# Editing a minibinder against an Oligoflexus DUF6151 protein

The starting design is a 76-residue minibinder set against a DUF6151 family protein from Oligoflexus, possibly a single domain of it. All structures here are modelled, so every effect on binding is a prediction, not a measurement.

Target sequence: MQDVISLQCQCGALRGQLTGLARSRAQRIVCLCDDCQAFAHYLGRAQDILDANAGTDVYPVYPAQIMLTQGVEHLRCLRLTAKGMLRWYAGCCRTPIGNCMAQPRMPYVGMIHCIMNHAQDGTTHEAALGPVHSRVQGKFGIGPLPPGTYEKAPLSLILITIRFLTIGWIKGRHQPSPFFDEKTGRPRVEPYILTPDERENLRKFCGPA

Starting design: VDEILRLFIAALYIFIKEFIDDTDDDDEDFKEMLEELKEIYELAESADNDEVEKLLKKFFKKYSDEIQYIIKNFLF

Co-folded model of the target and the binder:
Amino acid sequence: MQDVISLQCQCGALRGQLTGLARSRAQRIVCLCDDCQAFAHYLGRAQDILDANAGTDVYPVYPAQIMLTQGVEHLRCLRLTAKGMLRWYAGCCRTPIGNCMAQPRMPYVGMIHCIMNHAQDGTTHEAALGPVHSRVQGKFGIGPLPPGTYEKAPLSLILITIRFLTIGWIKGRHQPSPFFDEKTGRPRVEPYILTPDERENLRKFCGPA
Amino acid sequence: VDEILRLFIAALYIFIKEFIDDTDDDDEDFKEMLEELKEIYELAESADNDEVEKLLKKFFKKYSDEIQYIIKNFLF
């Protein structure tokens, strides 16, 4: 397991790193849900983001493990609905970064594979993070799904996630965060919230693509 | 019951409560969920690990739909 992963958007303007990964193990997940698919289509990058089954490769980290070192002025935030997750991306080239709840005390960011620059680190995604633990939300997947794909989150993933959150809360790993202003608790970039029509228009791409 | 198991129950309570606060959801099912977890946490002080684990398995089965909704919409 690699301890540090270089972060870089596609055009190179936004950069950073993930740190401490060897000491805080998480589980690599492929999420097939309609919201992850909609985000990929909103960015116009579905071909780069989504796998053959329209899944997004996600790795959970604590906010404290994320350091954005260059190009933070390109940081943008989307909400698919007024009550949805904050979905972060680099506005310069529409590279997705990760997703989190609008609650700044929640120590969980689902990092999206596209922001990870494994080539700079001399490795691969599989070598750096290990195998996919589970494929979940299979109801929304496209095409023939791999064996073992779950329709919902399996209990093992739920338990591992609760353990991850527990450790993060004890150790205060929700801070520092590149996504929230520590004084106000608000997102450091005002989210753009899709209108209902914009959200609905994305659904037509989340069928048989 | 051991301290790790009690901490797990407390963390689960906080997770669900943060979700409810984030959504302004007044759904009585989520409030019942929180109250039942609080009861399990309190019973854990005097009960052994096996009793508490059985209660937690029953809790996860009873509130399966609510947990899956939270996971689907607010984690990933």

The binder's first helix lays Leu7, Phe8, Ala11, Ile14 and Phe15 along a largely nonpolar helical surface formed by target Leu159, Ile162, Leu165, Thr166, Trp169 and Ile170. Further along, binder Glu18 meets target Met106, and binder Asp22 meets target Met101 and Gln103.

The third helix makes more polar contacts through Asp65, Gln68 and Lys72, while its Ile71 rests on target Ala153 and Ile158. The binder ends in a short loop, Leu75 and Phe76, that also touches the target. Each design is made from the best one so far, called the parent.

## 1. K72S and F76L

Together, K72S and F76L are expected to reduce affinity sharply. In the parent, binder Lys72 forms salt bridges with target Asp34 and Asp35, and binder Phe76 lies against target Ile29 and Cys31. Serine gives up the charge and leucine the aromatic ring. The design has no reliable placement on the target, and the two effects cannot be separated. The parent stays.

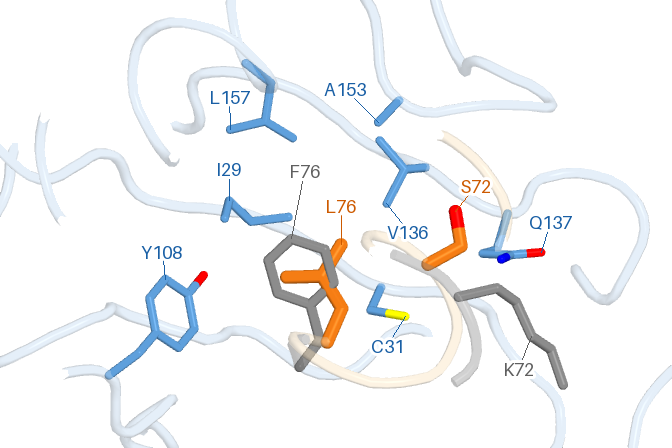
K72S and F76L, with old side chains in gray, new ones in orange, and target residues including Ile29, Cys31 and Gln137 in blue. Here and below, any dashes link polar atoms that lie close in one sampled model; only those that persist from model to model count as bonds in the text.

## 2. L7I and F15M

With L7I and F15M in the first helix, predicted affinity is about unchanged. Binder Leu7 contacts target Thr166 and Ile170, whereas isoleucine only grazes Thr166. Binder Met15 keeps the phenylalanine's contacts with target Ile162 and Leu165 but loses Met106. Elsewhere, the backbone of binder Leu75 gains a hydrogen bond to target Tyr108, which may offset the thinner packing. Neither edit is kept.

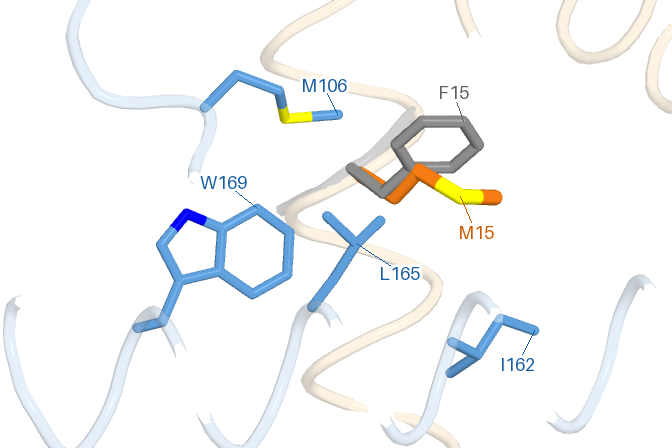
F15M beside target Met106, Ile162, Leu165 and Trp169.

## 3. Q68I

After Q68I in the third helix, the modelled interaction gets much weaker. Binder Gln68 leans on target Lys152 and hydrogen-bonds to the backbone of target Ala153. An isoleucine side chain cannot make that bond, a plausible cause, though the design yields no dependable pose to inspect. The edit is dropped.

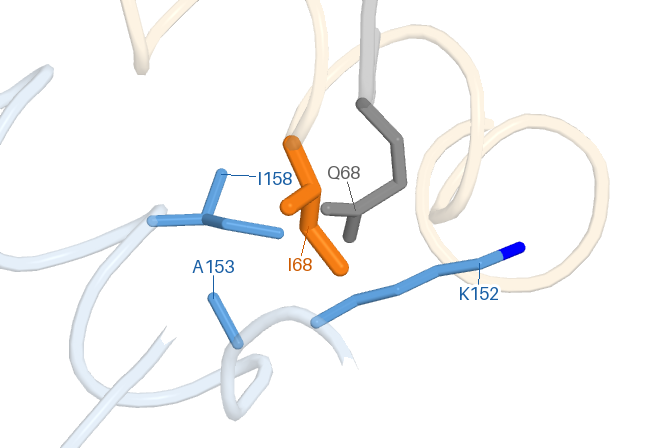
Q68I with target Lys152, Ala153 and Ile158.

## 4. L75A

L75A, in the terminal loop, is predicted to be very harmful. Binder Leu75 sits against target Tyr108, and with alanine the binder's position becomes uncertain. A methyl group is probably too small to cover the aromatic ring, and the parent keeps its leucine.

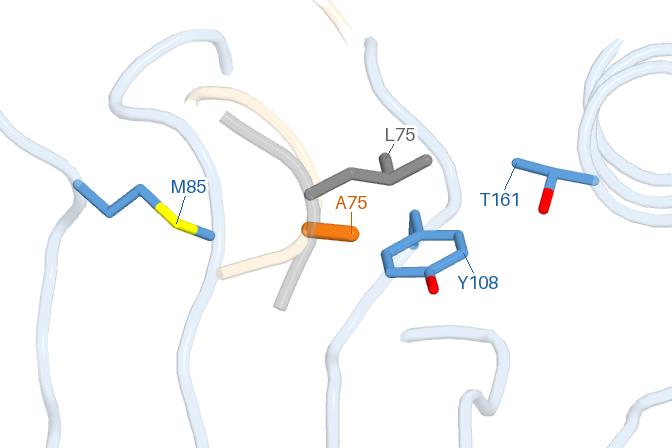
L75A near target Met85, Tyr108 and Thr161.

## 5. K72N

With K72N, predicted affinity decreases steeply. Besides pairing with target Asp34 and Asp35, binder Lys72 runs along target Gln137 and Phe140. Asparagine is shorter and neutral, and no convincing complex emerges. The position appears to need lysine's charge, its reach or both, which also fits the serine in design 1. Lysine stays.

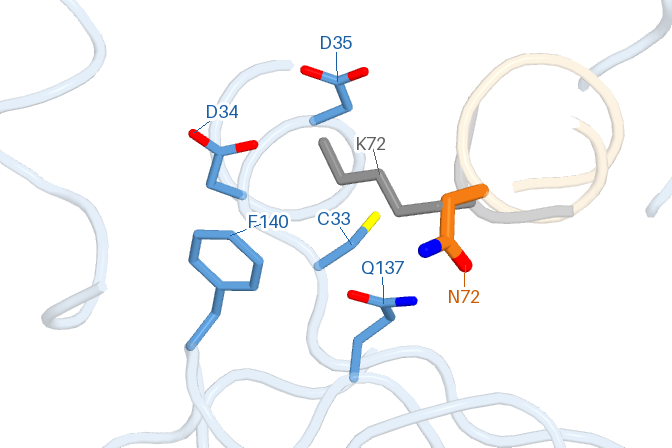
K72N among target Cys33, Asp34, Asp35, Gln137 and Phe140.

## 6. D65E

D65E, in the third helix, is predicted to be harmless but brings no gain. Binder Asp65 has a salt bridge to target Lys152, while the longer glutamate holds no lasting contact. That particular bridge therefore seems dispensable, at least while the negative charge remains. The parent is unchanged.

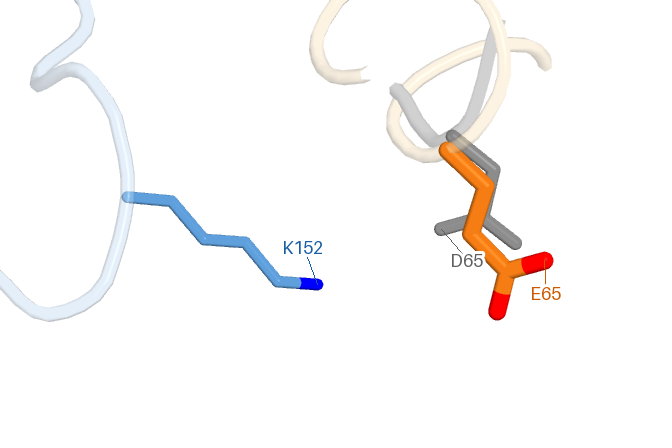
D65E and target Lys152.

## 7. D65N and N73Q

The design carrying D65N and N73Q is inferior by the score and is set aside. Binder Asn65 trades the salt bridge with target Lys152 for a hydrogen bond. On the same helix, binder Asn73 brushes target Asp35 and Met85, and glutamine brushes only Met85. Binder Ile71 also loses target Ala153, and binder Lys72 loses its bridge to target Asp35. Neutralizing position 65 may matter, but either edit could be responsible.

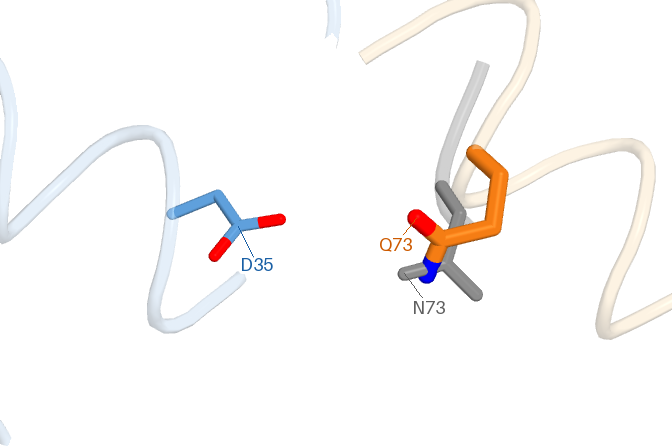
N73Q and target Asp35.

## 8. F15M

F15M alone leaves the modelled interaction about as strong as the parent's. Of the target residues under binder Phe15, namely Met106, Ile162 and Leu165, methionine retains only Leu165. As in design 2, a flexible nonpolar chain seems an adequate substitute for the ring. The edit is not carried forward.

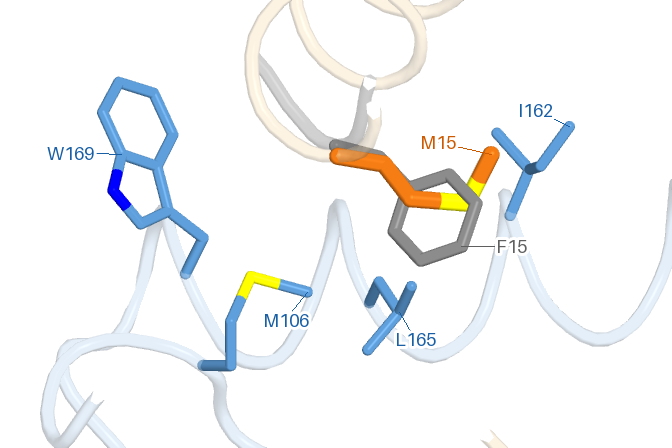
F15M with target Met106, Ile162, Leu165 and Trp169.

## 9. E18Y and Q68R

Combining E18Y with Q68R is expected to reduce affinity greatly, and both are dropped. Binder Glu18, next to target Met106, becomes a bulky aromatic. Arginine at binder position 68 would bring a positive charge close to target Lys152 and might disrupt the bond to target Ala153. With no trustworthy pose and neither edit tested alone, these explanations remain tentative.

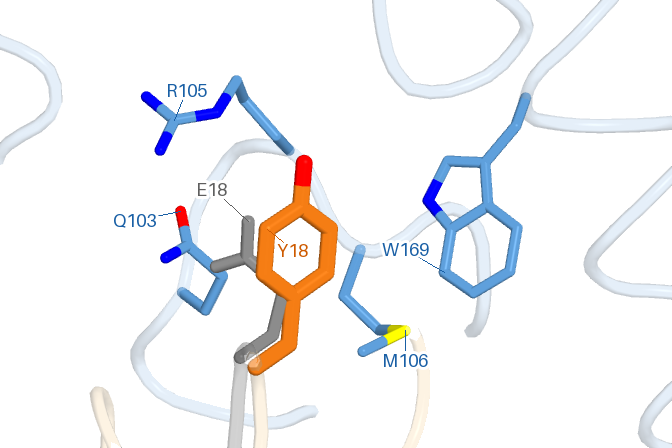
E18Y near target Gln103, Arg105, Met106 and Trp169.

## 10. L75I

Under L75I, predicted affinity holds roughly steady. Binder Ile75 preserves the leucine's contact with target Tyr108 and adds target Thr161. Set beside the alanine result, this suggests that nonpolar bulk matters more here than where the side chain branches. The parent stands.

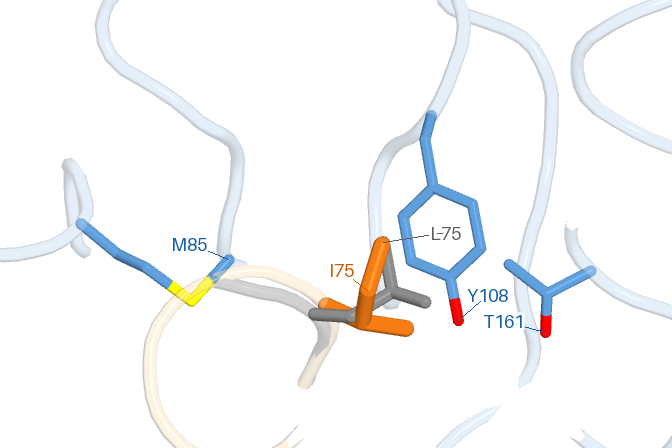
L75I beside target Met85, Tyr108 and Thr161.

## 11. Q68S and F76Y

With Q68S and F76Y, the modelled interaction gets far weaker, and the bound arrangement is unresolved. Serine at binder position 68 may be too short to reach the backbone of target Ala153. Tyrosine at the binder's end adds a hydroxyl that may be poorly accommodated near target Ile29 and Cys31. Either could explain the loss, and neither is kept.

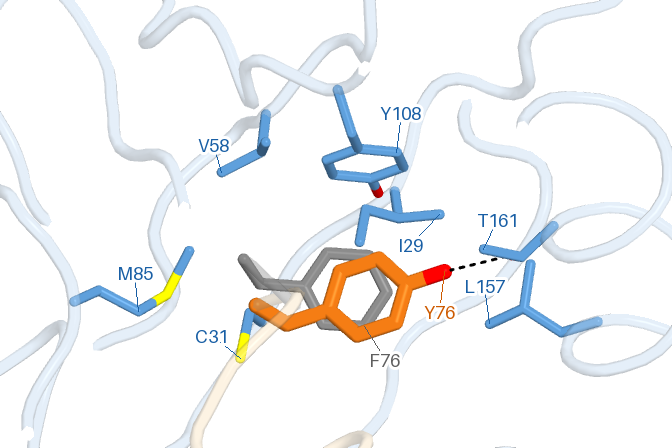
F76Y among target residues including Ile29, Cys31, Val58 and Tyr108.

## 12. A11M

A11M, in the first helix, is expected to enhance affinity. Binder Ala11 touches only target Thr166, while methionine also reaches target Trp169. In addition, binder Phe15 picks up target Thr166, and binder Glu18 picks up target Trp169. Fuller packing around the large tryptophan ring is a likely reason for the gain. This design becomes the parent.

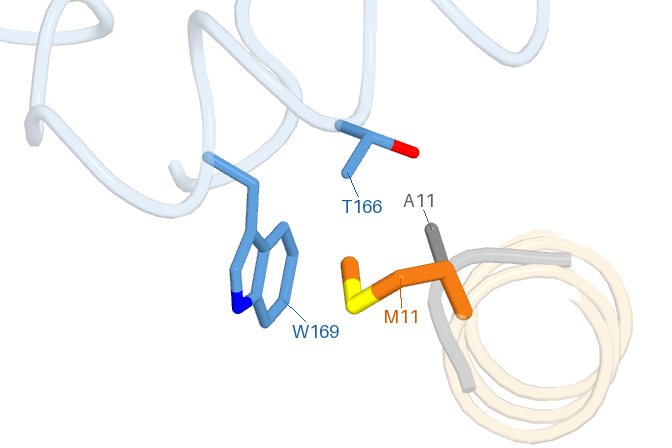
A11M with target Thr166 and Trp169.

## 13. M11F and D21Y

When M11F and D21Y are made in the first helix, predicted affinity decreases. Binder Phe11 keeps target Thr166 and Trp169 and adds Leu165, and binder Phe60 gains target Leu159 and Ile162. However, binder Phe8 loses target Leu159, and binder Phe15 loses target Leu165 and Thr166, so the rigid ring may be displacing its neighbours. Binder Tyr21 also lacks the aspartate's faint contact with target Gln103 and could share the blame. The Met11 parent stays.

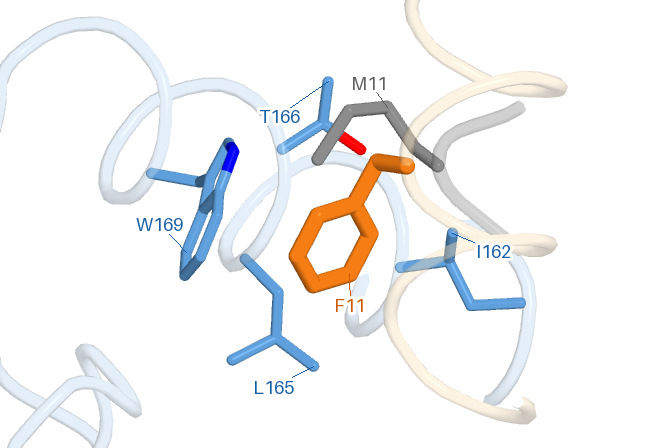
M11F beside target Ile162, Leu165, Thr166 and Trp169.

## 14. M11E and F15E

The pair M11E and F15E is predicted to be severely harmful. In the parent, these binder positions together cover target Met106, Leu165, Thr166 and Trp169. Burying carboxylates on this mostly nonpolar surface would probably cost their hydration without supplying a countercharge. No credible pose results, and the design is discarded.

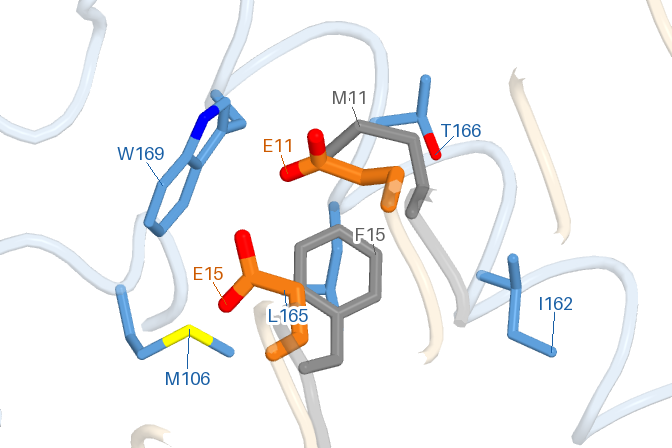
M11E and F15E laid onto the parent's pose, with target Met106, Ile162, Leu165, Thr166 and Trp169.

## 15. M11G and D22A

The pair M11G and D22A is predicted to be helpful, and both are kept. Binder Gly11 only skims target Ile162, Thr166 and Trp169. Binder Asp22 in the parent contacts target Ala102 and Gln103, hydrogen-bonding to the latter's backbone, whereas alanine settles on the nonpolar target Met101.

Binder Phe15 regains target Ile162 while leaving Thr166 and Trp169, and binder Glu18 moves from target Trp169 to a hydrogen bond with target Gln103. Smaller side chains may let the first helix seat differently, an alternative to filling the space with methionine. Neither edit can be credited alone.

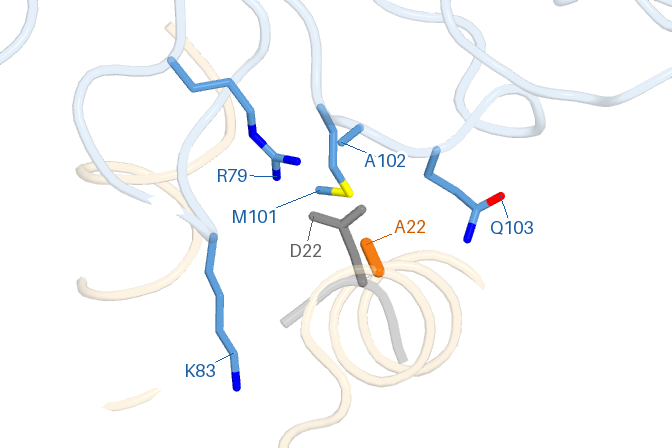
D22A with target Arg79, Lys83, Met101, Ala102 and Gln103.

## The final design

Design 15 is the best overall, far superior to the start by the score, and its interface is modelled with confidence. Its net edits are A11G and D22A.

Final sequence: VDEILRLFIAGLYIFIKEFIDATDDDDEDFKEMLEELKEIYELAESADNDEVEKLLKKFFKKYSDEIQYIIKNFLF

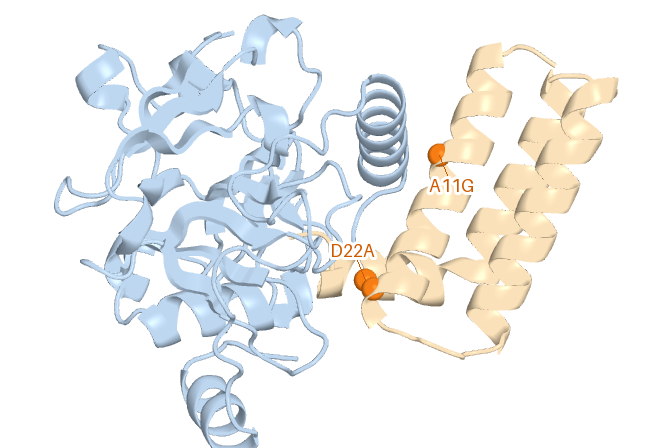
The final complex, with the target in pale blue, the binder in pale orange and the changes A11G and D22A marked by orange spheres.

## What this target wants from a binder

The predictions favor a long, positive side chain at binder position 72, facing target Asp34, and glutamine at 68, reaching the backbone of target Ala153. They also favor leucine or isoleucine at binder position 75, against target Tyr108. Binder Phe76 and an acidic residue at 65 look worth keeping, though that evidence comes from paired edits.

On the binder's first helix, the models prefer a nonpolar face toward target Ile162, Leu165 and Trp169, with phenylalanine or methionine at 15. Binder position 11 does well as methionine, and better as glycine when paired with alanine at 22, so extra bulk is not a dependable route to higher predicted affinity.

The changes to avoid are shortening and neutralizing binder Lys72, replacing Gln68, shrinking Leu75, and placing acids at both 11 and 15.